# A nanobody against the ribonuclease P protein

A phenylalanine projects from a helix of the target, the ribonuclease P protein component of Shouchella clausii, beside a sheet bordered by lysines and arginines.

Target sequence: MKKEQRIKKNREFSAVFKKGSSMANRQFVLYVLPKEGQDRLRLGLSVSKRVGNAVCRNRIKRLVRAAFHELEGQLRPDCDYVVIARNPARDLSFKEVRSSLEHVMKKAKVLAPLYGNRKKDS

Starting nanobody: QVQLVESGGALVQPGGSLRLSCAASGFTSSIDIMRWYRQAPGKEREWVAAIVLLIGFKTYEDSVKGRFTISRDDARNTVYLQMNSLKPEDTAVYYCAARLKNGFAPSGPFDGNFHWGQGTQVTVSS

This is the structural model for those sequences.
Amino acid sequence: MKKEQRIKKNREFSAVFKKGSSMANRQFVLYVLPKEGQDRLRLGLSVSKRVGNAVCRNRIKRLVRAAFHELEGQLRPDCDYVVIARNPARDLSFKEVRSSLEHVMKKAKVLAPLYGNRKKDS
Amino acid sequence: QVQLVESGGALVQPGGSLRLSCAASGFTSSIDIMRWYRQAPGKEREWVAAIVLLIGFKTYEDSVKGRFTISRDDARNTVYLQMNSLKPEDTAVYYCAARLKNGFAPSGPFDGNFHWGQGTQVTVSS
Repeated sequence: MKKEQRIKKNREFSAVFKKGSSMANRQFVLYVLPKEGQDRLRLGLSVSKRVGNAVCRNRIKRLVRAAFHELEGQLRPDCDYVVIARNPARDLSFKEVRSSLEHVMKKAKVLAPLYGNRKKDS
Repeated sequence: QVQLVESGGALVQPGGSLRLSCAASGFTSSIDIMRWYRQAPGKEREWVAAIVLLIGFKTYEDSVKGRFTISRDDARNTVYLQMNSLKPEDTAVYYCAARLKNGFAPSGPFDGNFHWGQGTQVTVSS
């Protein structure tokens, strides 16, 4: 992830939580806020304290950033994303993190070709 | 299946304090964010405060920052809104709302899956 793609300020997190929508699976909650005119996605991360100590939590943050980096070409770029890692994410491998994030991203309809405001499955 | 019940609304004097409660029942373990909204007569419903339950992140509308505090009691599945330094402009029906963390969107759009309470009246008048 590039430095400018990271959400860091409380005001930016607040905007996503206030105006954005959410989708969840067992391991993650994904918040999505459309941002008109934005040409590259931004990512904010938080990890539940129940996931573990700082080492555990930082490891999960690194894995989520790596998964977003790999998936960026398929993700809707005009959105701010916030990912919260839940307890079951604690011991996931990279492949499991990526797979779980893809699952919730598909549900949120932010992966190509699913993003485009279609209302029903064809 | 989630039900939300607000309570604690009352008539108070300007400068007074009041604590609202929002008790959740049903599938409460699926709630990811609790929000307070308010609606004054003749106005649209506006967002007031929110808490992201999993991480405790709290956020407030600018006009209530420093006066209102959102909090929770997980054992009772209850969220509170402590309102201090109340002003006549705070007069409204206050609603709590919940969003579920196990997202189903089988028939709905990406956004807007909230469960609402029925509201509690707060009146700030001398």

All structures and binding outcomes here are computed predictions, not laboratory measurements. Numbering is sequential along each chain, with no antibody scheme, and residues belong to the binder unless marked "target".

At the start, I33, V52 and F57 surround target F17, L54 and I55 rest on the sheet, and R35 and R99 hydrogen-bond to backbone at the helix's end. Each design is made from, and compared with, the incumbent, the best design so far.

## The helix face and its surroundings

What does D32F+V52W+G103Q do?

Result: Predicted binding is far weaker. Beforehand, D32 hydrogen-bonds to target S22 and Y31, V52 touches target F17, and the G103 backbone bonds to target K107. Afterwards the binder cannot be placed reliably. Crowding is plausible, but no single replacement can be blamed.

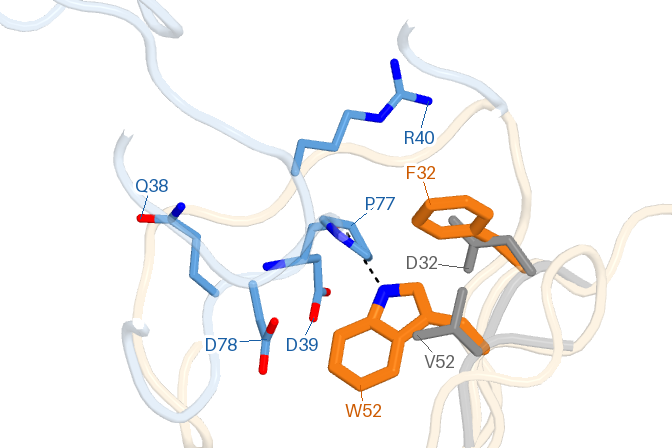
V52W and D32F near target Q38, D39 and R40, with the old binder overlaid on the new pose (old side chains gray, new orange, target blue). The close-ups each come from a single predicted structure, whose polar contacts are dashed; the discussion ignores those that don't recur across predictions.

How does F110Y fare?

Result: Predicted binding is about the same. Neither ring holds a steady contact with the target. The binder shifts, losing the hydrogen bonds of D32 while R99 and N102 gain others.

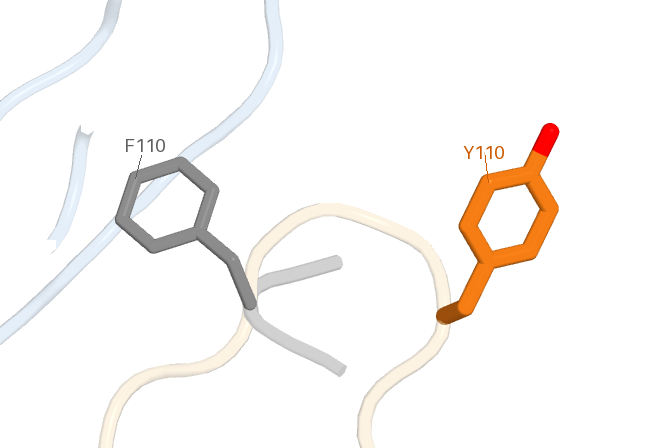
F110Y, with the old binder overlaid on the new pose.

What about T59N+D111E?

Result: Predicted binding hardly changes. N59 preserves threonine's hydrogen bond to target S14. The longer E111 gives up aspartate's bond to target S21, which may be dispensable or offset by a new salt bridge from D74 to target R50.

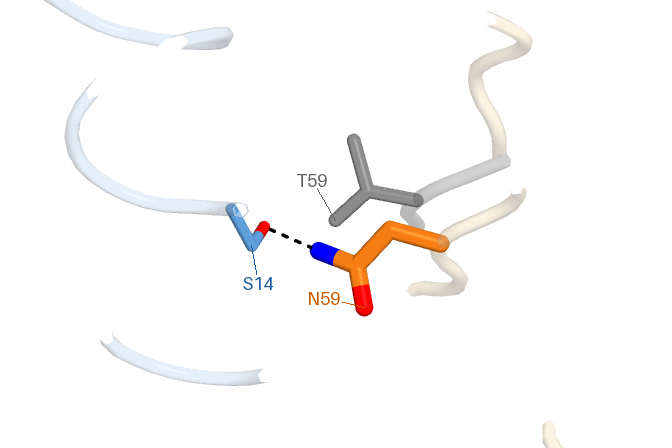
T59N beside target S14.

What happens with F57V?

Result: The design is predicted to bind far worse. F57 lies across target N10, F13, S14 and F17, whereas with valine no dependable binding arrangement emerges. The small, branched side chain probably cannot cover this helix face.

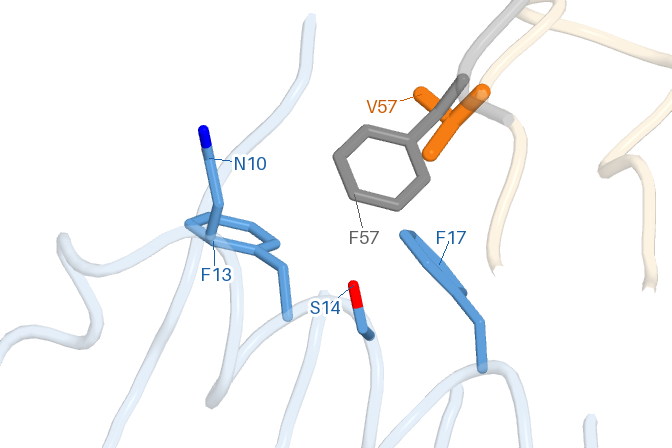
F57V with target N10, F13, S14 and F17.

## The sheet and CDR3

What follows from K101L?

Result: Predicted binding is stronger, and this design becomes the incumbent. K101 sits near the similarly charged target R86, while L101 settles against target A24 and V29. Nonpolar contact and relief from repulsion may both contribute.

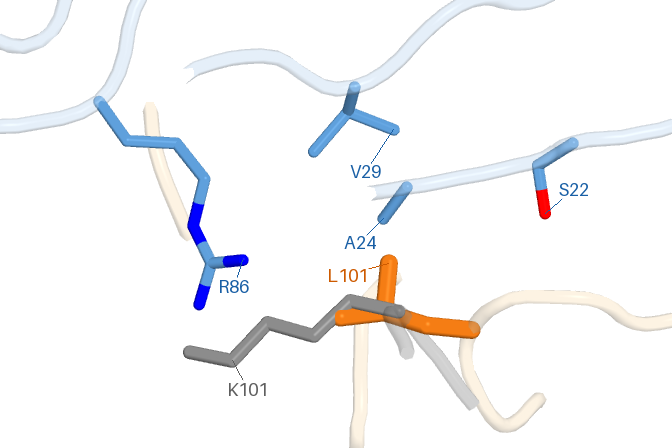
K101L with target S22, A24, V29 and R86.

How does G56D+P106L+F110L compare?

Result: Predicted binding stays level. None of the original residues touches the target steadily, nor does D56. In a shifted pose, L106 reaches target M23, A24 and K107, and L110 reaches target F17, G20 and Y31. Contacts lost by D32, R99 and L101 may cancel these gains.

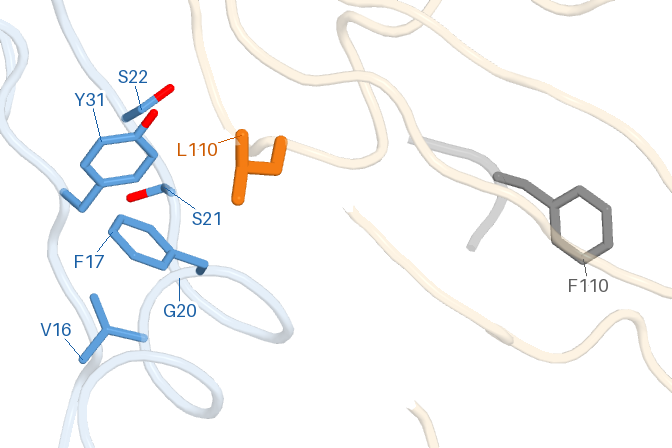
F110L near target F17, G20 and Y31, with the old binder overlaid.

Does R99I change anything?

Result: Predicted binding is much as before. Isoleucine cannot supply arginine's hydrogen bond to the backbone of target G20, but the binder moves and finds other contacts, including L54 against target R86. That bond seems expendable here.

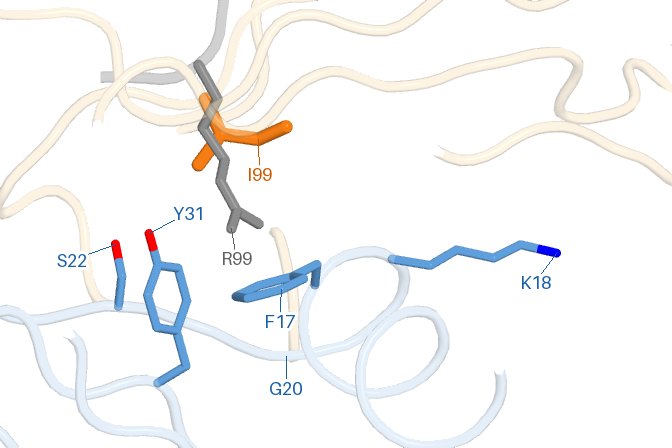
R99I with target F17, K18 and G20.

What is the effect of L54I+T59Q?

Result: The pair is predicted to diminish binding. As the pose shifts, position 54 keeps target I84 but exchanges target S48 for R86. Q59 retains the hydrogen bond to target S14 and adds one to its backbone. These contacts do not explain the decline.

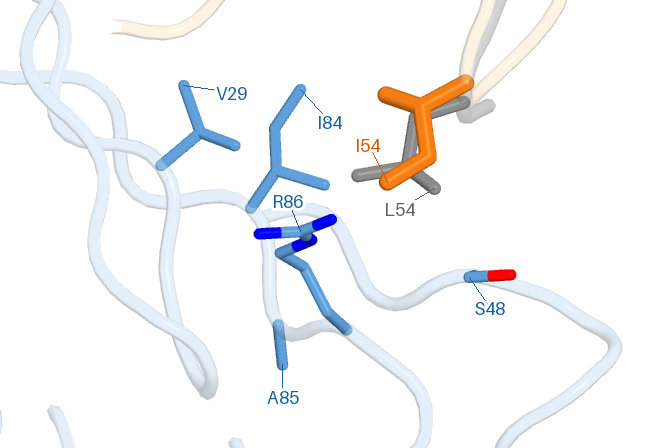
L54I with target S48, I84 and R86.

Where does N102D+P106L+F110L lead?

Result: Predicted binding roughly matches the incumbent's. D102 loses asparagine's faint contact with target M23 and A24. From previously unengaged positions, L106 meets target A108 and L110 meets target K18, so extra contact need not bring a net gain.

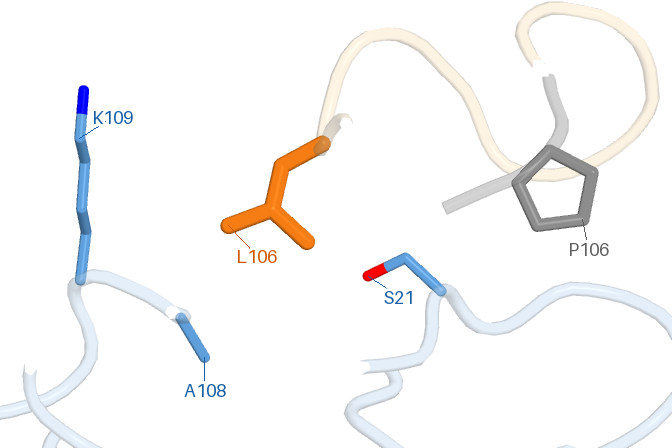
P106L near target S21, A108 and K109, with the old binder overlaid.

What does L101S do?

Result: This design is predicted to bind worse. Serine only grazes target A24, where leucine covers both target A24 and V29. Since serine is also uncharged, leucine's advantage probably involves filling this nonpolar patch, beyond simply avoiding repulsion.

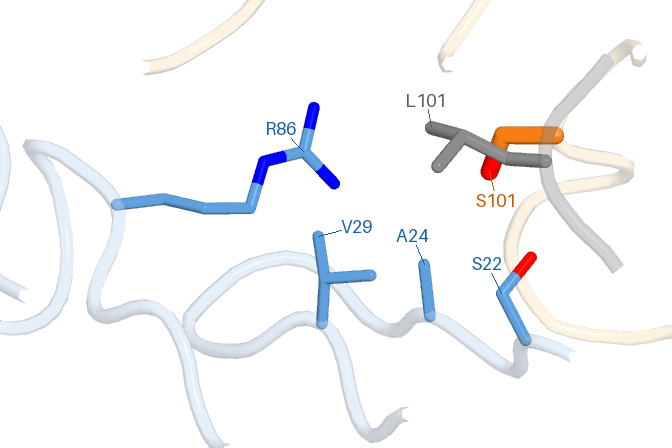
L101S with target A24, V29 and R86.

And N102D+G103S+P106L?

Result: Predicted binding is weaker. Position 102 still skims target M23 and A24, S103 loses glycine's light touch on target S22, and L106 gains target M23. The cost may lie elsewhere, as R35 loses its bond to the backbone of target K18 and L101 leaves target A24.

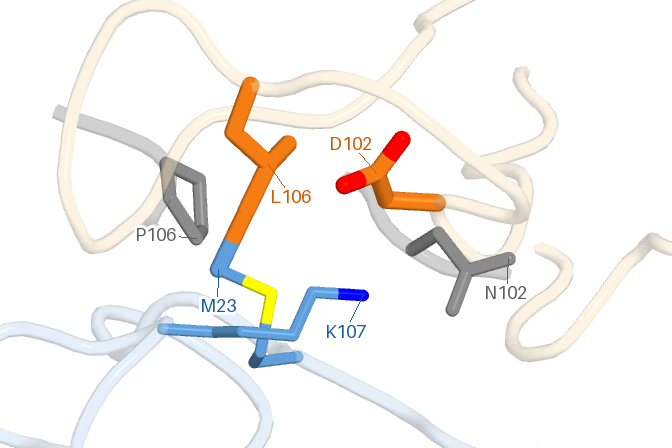
P106L and N102D near target M23 and K107, with the old binder overlaid.

## CDR1 and the strand edge

What comes of I33Q+G103S+F110L?

Result: The design is predicted to bind far better and becomes the incumbent. Where I33 leans on target F17, Q33 hydrogen-bonds to that residue's backbone. Position 103 moves its glancing contact from target S22 to M23, and position 110 stays unengaged. An amide plausibly suits the exposed backbone at the helix's end, but I33Q is not tested alone, and D32, T59 and L101 lose contacts, so the size of the gain is not fully explained.

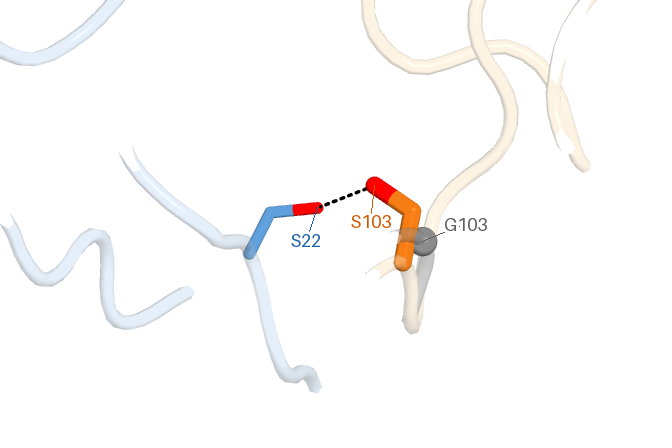
G103S beside target S22.

How does D32G+N102D fare?

Result: The pair is predicted to boost binding and is carried forward. G32 gives up aspartate's hydrogen bond to target Y31, which Q33 now supplies. Where N102 only brushes the strand, D102 rests on target M23, bonds to the backbone of target A24 and forms a salt bridge with target K107. Earlier designs with N102D lack this bridge, so it appears to depend on the surrounding residues.

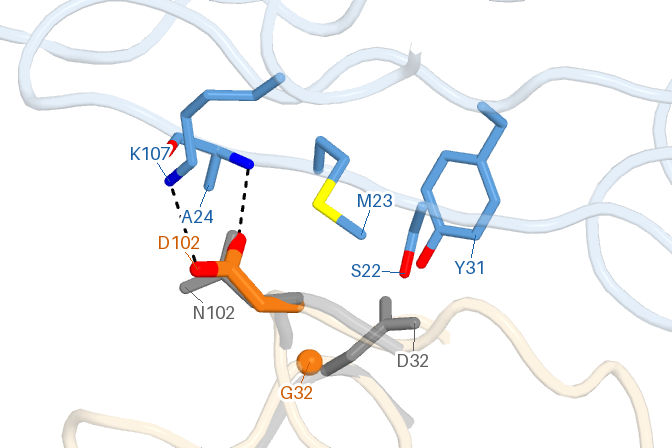
N102D and D32G with target M23, A24, Y31 and K107.

## CDR2 and CDR3 across sheet and helix

What happens with L54E?

Result: Predicted binding is essentially unchanged, so L54 stays. Glutamate keeps leucine's contacts with target I84 and R86, adding a salt bridge to the latter and a hydrogen bond to target S48. The cost of stripping water from the charge, or contacts lost by L101 and D102, may offset these.

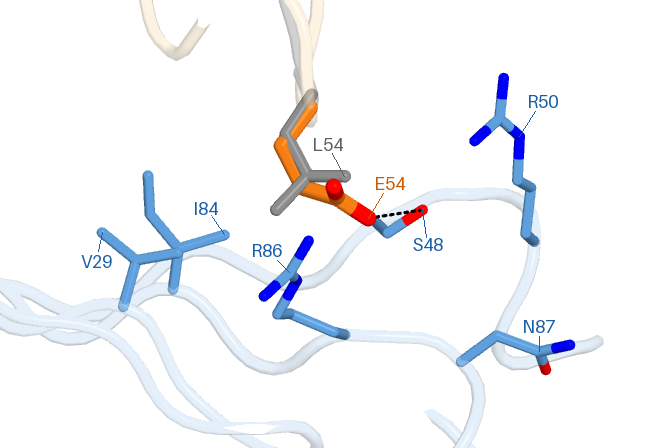
L54E with target S48, I84 and R86.

What about L101K+S103A?

Result: There is little difference in predicted binding. Both positions keep their backbone hydrogen bonds to target S22. K101 trades target V29 for A24 and R86, despite the like charge. Lysine may be tolerable now because backbone bonds help hold the loop, though S103A could also compensate.

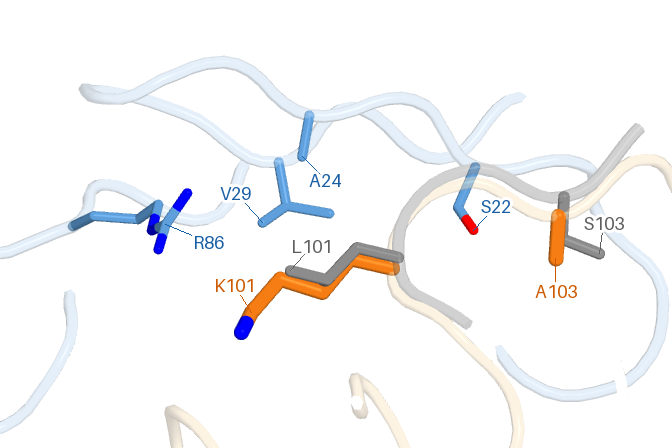
L101K and S103A with target S22, A24, V29 and R86.

How does L54N+F57W+R99D compare?

Result: Predicted binding is much weaker. N54 has only a tenuous hold on target I84 and R86, and D99 loses arginine's bonds to the backbone of target F17 and G20. W57 still covers the helix and bonds to target S14. Unlike the tolerated isoleucine, aspartate at 99 may repel backbone oxygens, but the replacements' effects cannot be separated.

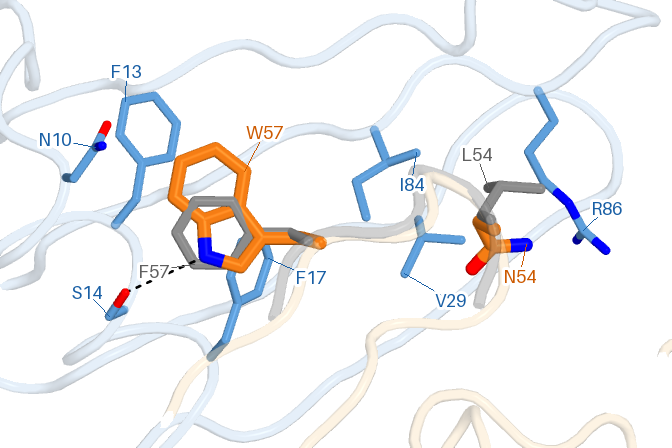
F57W and L54N with target F13, S14, F17, I84 and R86.

What does F57I+L101F+S103Q do?

Result: The combination is predicted to diminish binding sharply. Of the helix face under F57, I57 keeps only target F17. F101 touches target A24 and V29, and Q103 engages target M23 and A24, but both lose their backbone bonds to target S22, while D102 loses its salt bridge. The outcome echoes F57V, although the rearranged CDR3 may share responsibility.

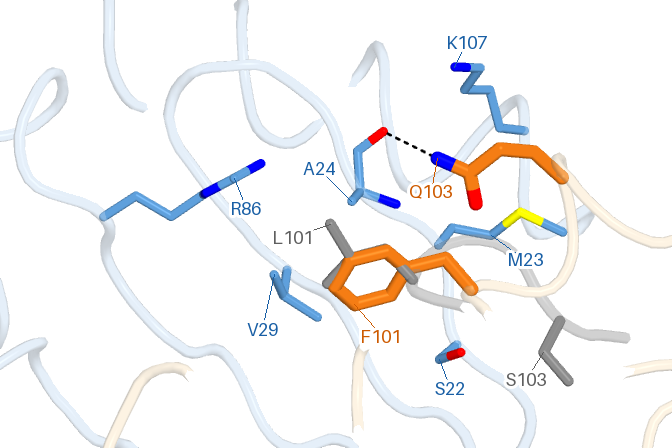
L101F and S103Q with target S22, M23, A24 and V29.

## The whole interface

The best design carries D32G+I33Q+K101L+N102D+G103S+F110L. Its interface is modelled with confidence, and it is predicted to bind far better than the start.

Final sequence: QVQLVESGGALVQPGGSLRLSCAASGFTSSIGQMRWYRQAPGKEREWVAAIVLLIGFKTYEDSVKGRFTISRDDARNTVYLQMNSLKPEDTAVYYCAARLLDSFAPSGPLDGNFHWGQGTQVTVSS

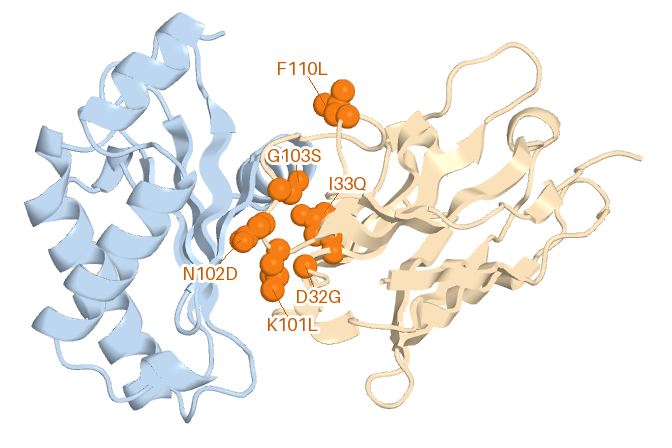
The final complex, target pale blue and binder pale orange, with side chains that differ from the start as orange spheres.

What does this target want from a binder? On the helix, the predictions favor a broad phenylalanine ring at 57, with nonpolar V52 and I55 around target F17. At the helix's end they favor hydrogen-bond donors: Q33, which reaches target Y31 when paired with G32, along with R35 and the more replaceable R99.

On the sheet, they favor leucine at 101 against target V29, CDR3 backbone bonds to target S22 and, in the final setting, aspartate at 102 facing target K107. Position 54 accepts leucine or glutamate.

The predictions argue against small, branched residues at 57 and serine at 101. Bulky rings at 32 and 52 and an acid at 99 are also suspect, though seen only in combinations. Added contacts at 106 and 110 bring no evident benefit.